The surface this nanobody covered in its starting design spanned an exposed helix of the target, a protein adenylyltransferase from Thermoplasmata, and the edge of a neighbouring strand lined with acidic residues. All structures and binding outcomes described here were computed by structure prediction, and none was measured.

Target sequence: MEDTDVKIANVMDLESLGRSISPIAKRCNITGVFLFGSRARGDFDENSDYDLVVDVNDDYDIGDHVRFIDDVSKALGHDVDVITRRSLNDDRFSKDVLREMVHVC

Starting nanobody: QVQLQESGGGLVQAGGSLRLSCAASGRTFIIPDMGWFRQAPGKEREFVATVRWSTDDIVYADFVKGRFTLSRDNAKNMVYLQMNSLKPEDTAVYYCGALATNSGSPPGATRLYWGQGTQVTVSS

Folding the sequences together gives this model.
């Protein structure tokens, strides 16, 4: 029951999050954004960071990376940690991220 | 937590040179990328140059290539931006930026840290 209630609230929060992030991602050569960490698991508080995995296209450069982090942090009002999907590997941390991450936009 | 301190800005005549410095301090295990950005009045902050600490790969924005040279001192956690042949359109606040892993963050995740900025003014 509690998991179902948390999942319902998280779906509505994810839709709002996607609306905030999608225009930023598009101008930064990002083709997909996924949430992981405490906000994806539902065990966060109002001060929790956002942890994001991003898919990028071939035009993505360090300027896009920096602009994405800066713009999303300002839009959300929280610190943002970003990992590119291609930097994930086969260690336990990466497997946990891939298991828990949820699509945002 | 990384703290960044810029220095070296000022007023210079067109065609002149300035050397910006940025010192990184604080407790961090990894500083994967450091570099320079700038923001002119009424414009968004834009990328200038960055170095990937692990590979010494340096990337420059197209508009500054050939005029600016980024270098670093690994022992001191410092980066420098040598700016030559300055033009009035280079007038901006120059920010040091760092992509670093925060000690509470997941491995591999980077967060962006900014310095306070240093003003560069190029007069004609």
């Amino acid at each position: 029951m509690e998991d179902t209630d948390v999942k319902i609230a998280n779906v509505m929060d994810l839709e709002s999050l996607g609306r905030s992030i999608s225009p930023i991602a598009k101008r930064c050569n990002i083709t997909g954004v996924f949430l992981f960490g405490s906000r994806a698991r539902g065990d966060f508080d109002e001060n929790s960071d956002y942890d994001l995995v991003v898919d990028v296209n071939d035009d993505y450069d360090i300027g896009d990376h920096v602009r994405f982090i800066d713009d999303v942090s300002k839009a959300l009002g929280h610190d943002v940690d970003v990992i590119t999907r291609r930097s994930l590997n086969d260690d336990r941390f990466s497997k946990d991220v891939l298991r828990e991450m949820v699509h945002v936009c | 937590q990384v703290q960044l301190q810029e220095s070296g800005g000022g007023l210079v005549q067109a065609g002149g040179s300035l050397r910006l410095s940025c010192a990184a301090s604080g407790r961090t295990f990894i500083i994967p990328d450091m570099g320079w950005f700038r923001q002119a009045p009424g414009k968004e902050r834009e990328f200038v140059a960055t170095v990937r600490w692990s590979t010494d790969d340096i990337v420059y924005a197209d508009f500054v290539k050939g005029r600016f040279t980024l270098s670093r001192d690994n022992a001191k956690n410092m980066v420098y931006l040598q700016m030559n042949s300055l033009k009035p359109e280079d007038t901006a606040v120059y920010y040091c930026g760092a992509l670093a892993t925060n000690s509470g963050s997941p491995p591999g995740a980077t967060r962006l840290y900014w310095g306070q900025g240093t003003q560069v003014t190029v007069s004609s």

Residues were numbered sequentially along each chain, without an antibody numbering scheme, and every substitution was in the binder. At the start, the binder's framework residues F37, F47 and W114, with T50 in CDR2 and L99 and L112 in CDR3, covered the target's helix from I62 to D70. Framework R45 formed a salt bridge with the target's D70. In CDR3, T110 made a backbone hydrogen bond with the target's V82, R111 paired with its D49, D79 and D81, and P106 and P107 lay against its F93. This design was the first baseline, the running best on which each step was built and against which it was compared.

Step 1 tried T110N+L112W, both in CDR3, and predicted binding was far weaker. The variant could not be placed on the target with confidence. T110 had been bonded to the backbone of the target's V82, and L112 had rested on its V66, I69 and D70. Tryptophan may have been too bulky for that spot, although the asparagine could also have contributed. Neither substitution was kept.

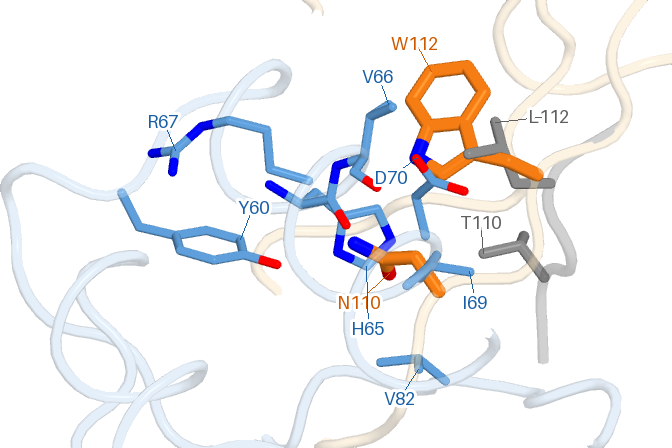
T110N+L112W laid onto the earlier pose near the target's V66, I69, D70 and V82, with old side chains in gray, new ones in orange and target residues in blue. Each close-up shows one of several predicted models, with close polar atoms joined by dashes; the text goes by what most predictions agree on, which may be fewer bonds.

With T110N+R111Y in step 2, predicted affinity fell sharply, and the baseline stood. Neither new residue held a steady contact, so the backbone bond to the target's V82 and the salt bridges to its D49, D79 and D81 were gone. The binder shifted, with R52 reaching the backbone of the target's D59 and Y60 while P106 left its F36 and F93. Losing a positive charge opposite clustered aspartates was a plausible cause.

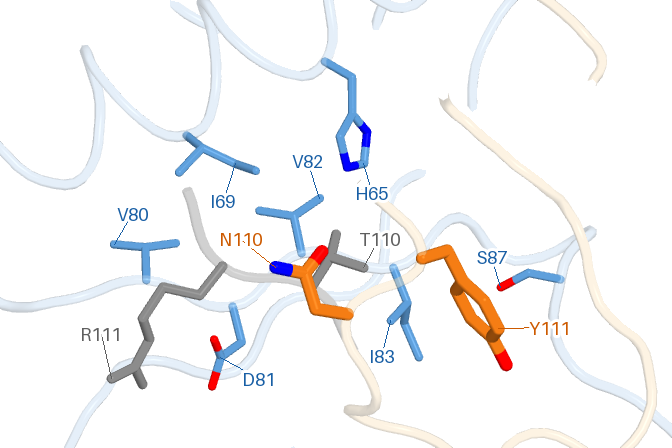
T110N+R111Y, shown with the target's V80, D81, V82 and I83.

Step 3 combined D33N in CDR1 with G108T in CDR3 and came out far behind in the prediction, with no reliable pose. The binder's D33 had only grazed the target's I62, and G108 its V82 and I83. Such light contacts did not explain so large a loss, and the pair was dropped.

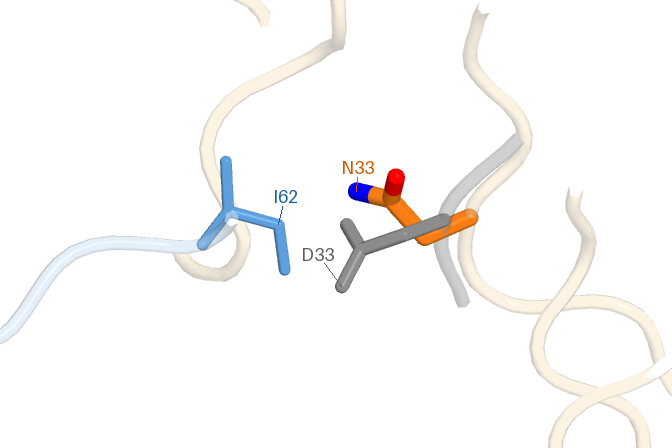
D33N laid onto the earlier pose beside the target's I62.

In step 4, W53Q+T110V made the modelled interaction stronger. Position 53 in CDR2 had no steady contact before or after. V110 preserved the backbone bond to the target's V82, and the binder's V59 gained packing on the target's I62. Valine keeps threonine's branched shape, favours an extended backbone and lacks the hydroxyl, which may have suited a position near the target's I69 and V82. The two effects could not be separated, and both substitutions entered the baseline.

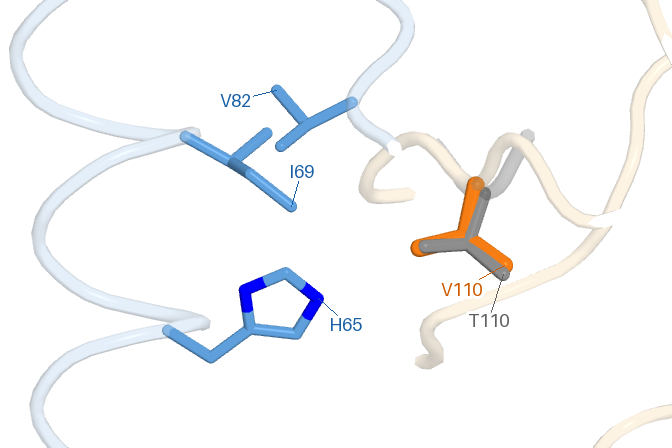
T110V near the target's H65, I69 and V82.

P107I, in step 5, left predicted binding about the same and was not adopted. The CDR3 proline had lain against the target's F93, whereas isoleucine found no steady partner. The binder's S105 also lost its hydrogen bond to the target's D81, and P106 its contact with the target's F36. These contacts apparently contributed little.

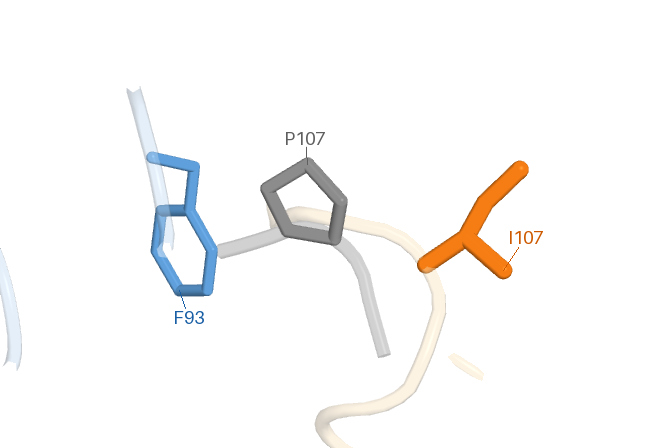
P107I beside the target's F93.

Step 6 made the single CDR2 substitution T50V, and predicted affinity rose. Threonine had packed on the target's I62, and valine reached both I62 and V66. Exchanging a hydroxyl for a methyl group probably matched this nonpolar helix face better. The binder's F37 gained contact with the target's D70, while V59 and L99 gave up packing on the target's I62 and H65, respectively. T50V joined the baseline.

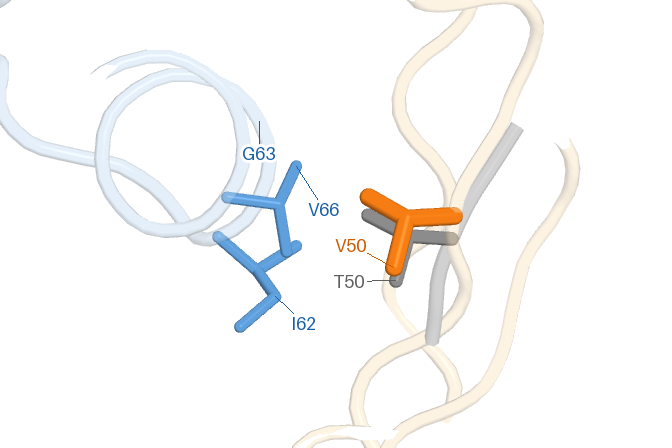
T50V with the target's I62, G63 and V66.

R52K+R111Y ranked far worse in step 7 and was discarded. The binder adopted a different pose. In CDR2, where R52 had packed on the target's I62, K52 instead bonded to the backbone of the target's D59 and formed a salt bridge with its D61. Y111 held no steady contact. As in step 2, removing R111 coincided with displacement, suggesting that its salt bridges helped set the binder's position.

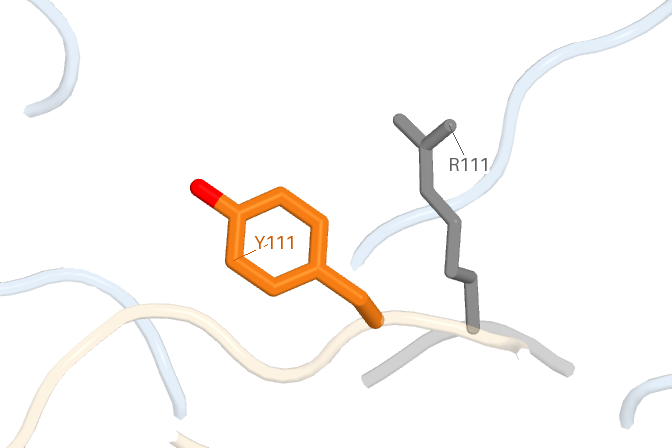
R111Y, with the old binder laid onto the new pose and no target residue close enough to draw.

The prediction was essentially unchanged by G108S in step 8, so the baseline kept its glycine. Serine still brushed the target's V82 and I83 and now also its S87 and F93. The binder's A109 gained packing on the target's I83, while S105, P106 and P107 lost contacts with its D81, F36 and F93. This stretch of CDR3 seemed able to rearrange at little cost.

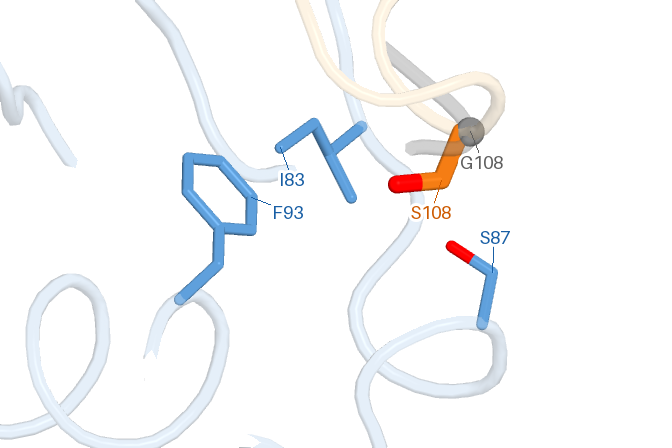
G108S near the target's I83, S87 and F93.

Step 9 introduced R52Y+V59G in CDR2, and the modelled interaction got much weaker. Tyrosine packed on the target's I62 as arginine had, but glycine lost the contacts V59 had made with the target's D61 and G63. Framework R45 lost its salt bridge to the target's D70 and its backbone bond to K74, ending up near that lysine's like charge. A new hydrogen bond from the binder's W114 to the target's D70 evidently did not compensate, and the pair was set aside.

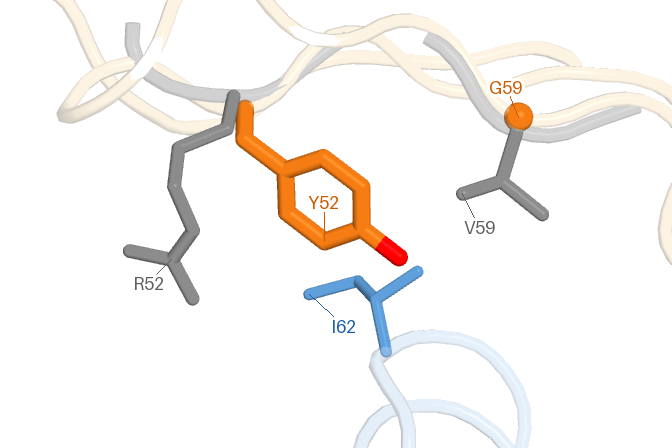
R52Y+V59G near the target's I62, with the old binder laid onto the new pose.

For R52Y+D57E in step 10, predicted binding was again far weaker, and nothing was carried forward. Y52 stayed on the target's I62, which the binder's D57 had grazed and E57 no longer held. The binder's F47 and V50 came off the target's V66, and R45 again lost the target's D70. The tyrosine shared with step 9 may have disturbed how the binder sat on the helix, but it was never tested alone.

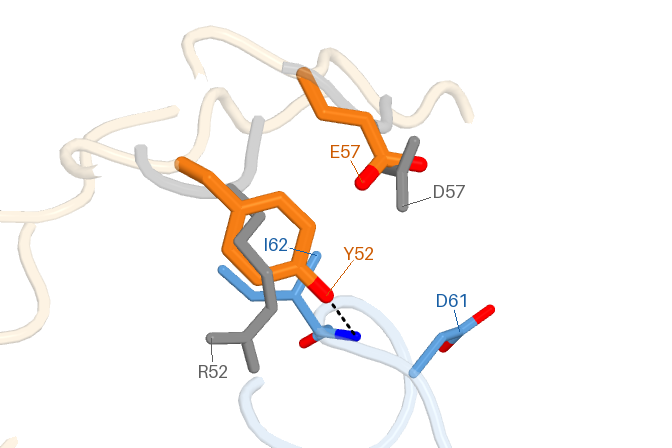
R52Y+D57E beside the target's D61 and I62.

V59L alone, in step 11, ranked far worse and was rejected. The binder's valine had packed on the target's D61 and G63 at the start of the helix, while leucine packed on I62 instead. Together with the glycine variant in step 9, this suggested that a compact, branched side chain fitted best here, although the contact change was small for such a large effect.

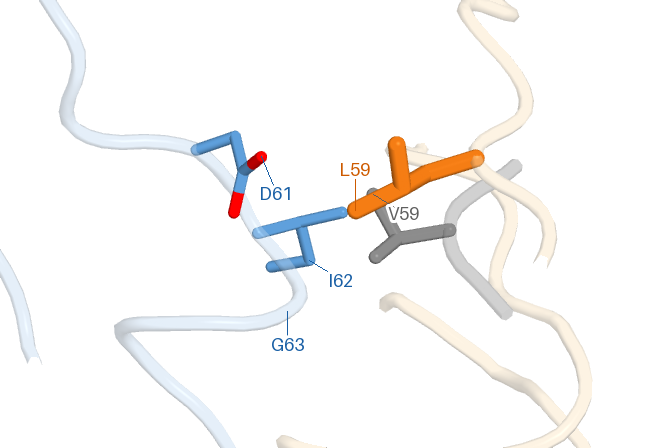
V59L with the target's D61, I62 and G63.

Step 12 paired V110N+R111F, and predicted affinity dropped steeply, leaving the baseline in place. No dependable pose emerged. V110 had packed on the target's H65 and bonded to the backbone of its V82, while R111 had engaged its D49, D79 and D81. Phenylalanine offers carboxylates neither a charge nor a hydrogen bond donor, which probably accounted for part of the loss.

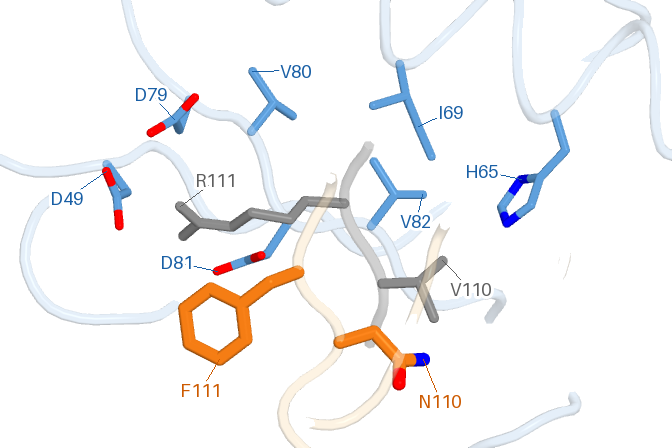
V110N+R111F laid onto the earlier pose near the target's D49, H65, D79, D81 and V82.

The CDR3 pair L99M+R111D came out far behind in the step 13 prediction and was not kept. The pose shifted, and M99 lay on the target's Y60, D61, I62 and H65 instead of the V66 that leucine had touched. D111 had a hydrogen bond to the target's T84 in place of the arginine's salt bridges. An aspartate would be expected to repel the acidic cluster, which may have driven the move.

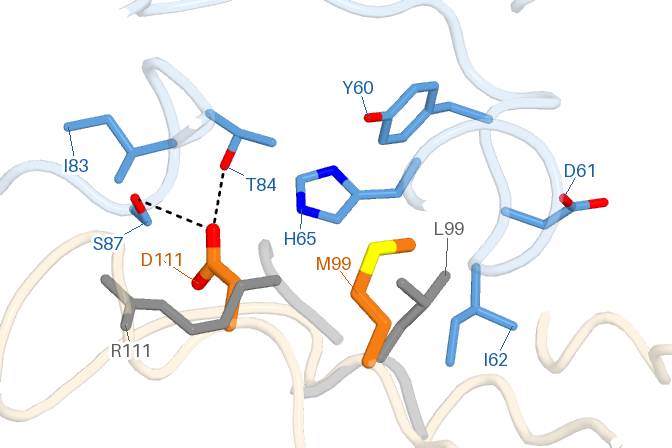
L99M+R111D near the target's Y60, D61, I62, H65 and T84, with the old binder laid onto the new pose.

With R52E+P107G in step 14, predicted binding was stronger, and both substitutions passed into the baseline. E52 packed on the target's I62 as arginine had, with no new salt bridge. G107 only skimmed the target's F93, P106 left its F36, and A109 gained packing on its I83. Glycine may have let CDR3 settle against the strand, but the contacts did not clearly explain the gain or show which substitution supplied it.

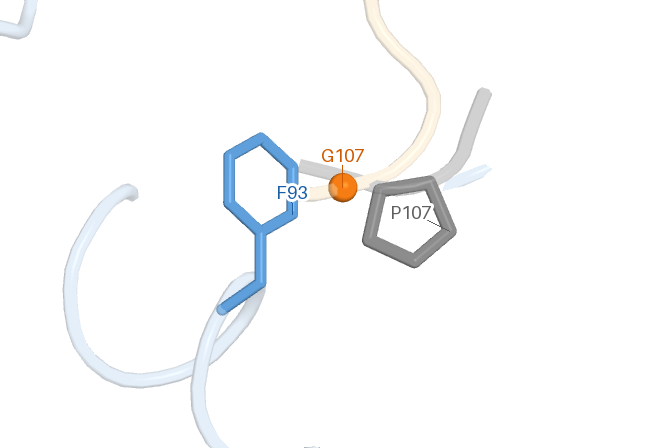
P107G beside the target's F93.

Step 15 tested P106F+V110N, and the modelled interaction got weaker, so the baseline held. F106 packed on the target's F93, which proline had by then only grazed, and N110 kept the backbone bond to its V82. However, the binder's A109 lost the target's I83, and L99 moved from the target's V66 to H65. Asparagine may have suited these partly nonpolar surroundings less well than valine, though its effect was not isolated.

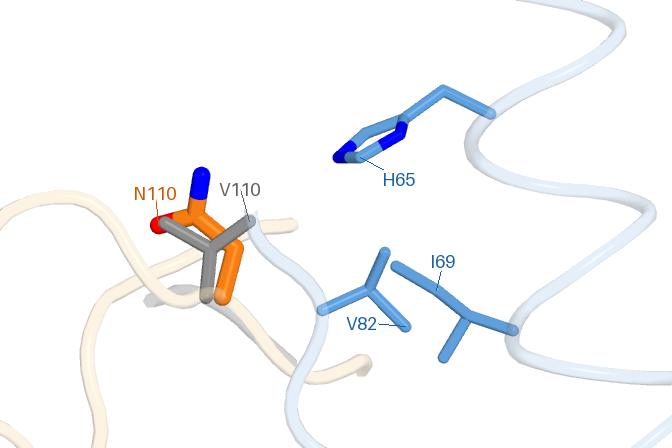
V110N near the target's H65, I69 and V82.

V110N+R111Y, in step 16, lowered predicted affinity greatly and was dropped. This time both residues stayed on the target. N110 bonded to its D81 and V82, while Y111 hydrogen-bonded to its D49 and packed on D49, D79, V80 and D81. The arginine's salt bridges were gone, as was the binder's A109 contact with the target's I83. The loss exceeded that of step 15, which shared the asparagine, suggesting that neutral contacts could not replace the charge at 111.

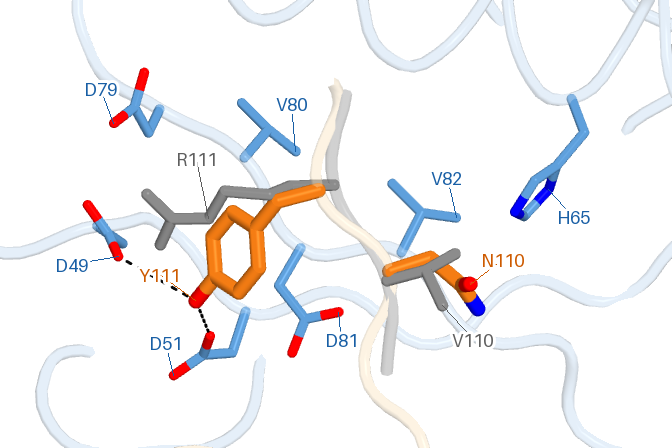
V110N+R111Y with the target's D49, D79, V80, D81 and V82.

N102Y ranked worse in step 17 and was left out. The CDR3 asparagine had lightly touched the target's D49 and D81, whereas tyrosine made no steady contact, although the binder's V110 gained packing on the target's H65. A small polar residue may have sat more comfortably beside these aspartates, but the evidence from contacts was thin.

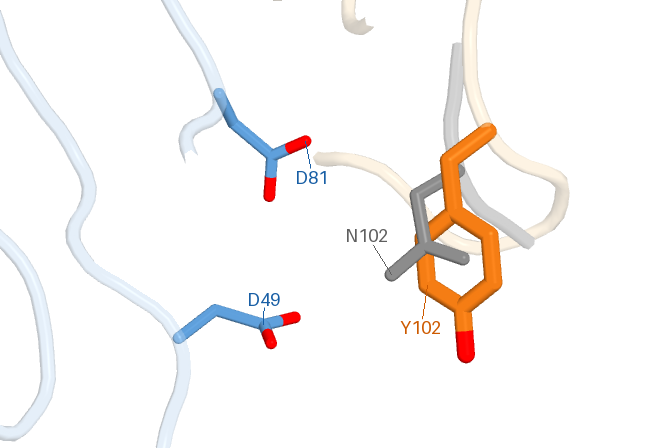
N102Y near the target's D49 and D81.

In step 18, S105G+G108F made no appreciable difference to predicted binding, and the baseline was retained. Position 105 had no steady contact before or after. F108 packed on the target's I83, S87, L88 and F93, far more extensively than glycine had, and the binder's P106 gained the target's F36, D51 and D81. The extra packing brought no net benefit, in keeping with the tolerance seen in step 8.

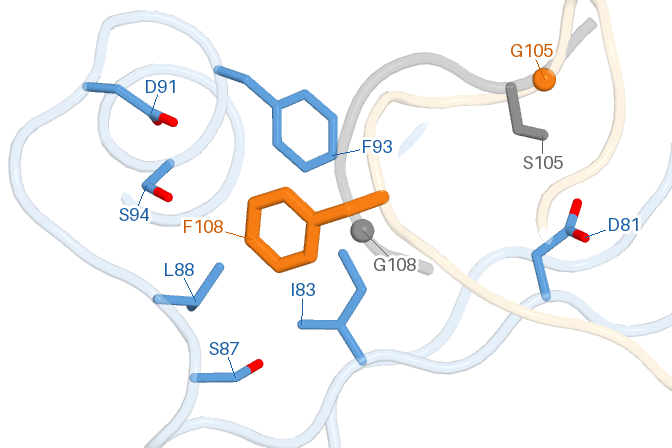
S105G+G108F with the target's D81, I83, S87, L88 and F93.

The best design overall was the baseline set in step 14, carrying T50V+R52E+W53Q+P107G+T110V. It ranked far better than the starting nanobody, and its interface was predicted with confidence.

Final nanobody: QVQLQESGGGLVQAGGSLRLSCAASGRTFIIPDMGWFRQAPGKEREFVAVVEQSTDDIVYADFVKGRFTLSRDNAKNMVYLQMNSLKPEDTAVYYCGALATNSGSPGGAVRLYWGQGTQVTVSS

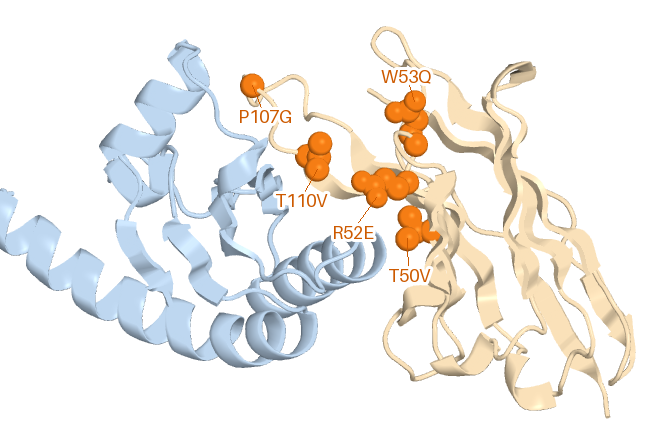
The whole final complex, with the target in pale blue, the binder in pale orange and the side chains that differ from the start as orange spheres.

On the target's helix, the predictions favoured close, mostly nonpolar coverage of I62, G63, V66 and I69, supplied by the binder's F37, F47, V50, V59, L99 and L112. Valine at 50 was the only gain isolated by a single substitution, and at 59 valine was preferred to the larger leucine. Further along the helix, the binder's R45 paired with the target's D70, beside W114, and its E44 paired with the target's K74.

Along the strand, the predictions favoured a backbone bond from binder position 110, with valine the best residue seen there, to the target's V82. Next to it they favoured arginine at 111, facing the target's D49, D79 and D81. Every variant lacking that arginine ranked far worse, although each also carried another substitution.

The changes to avoid, by these predictions, were aromatic or acidic residues at 111, leucine at 59 and tyrosine at 102. Asparagine at 110, tyrosine at 52, glycine at 59 and tryptophan at 112 were also suspect, but appeared only in pairs. Extra packing around the target's F93 brought no predicted gain, so the helix face and the acidic strand edge appeared to carry the interface.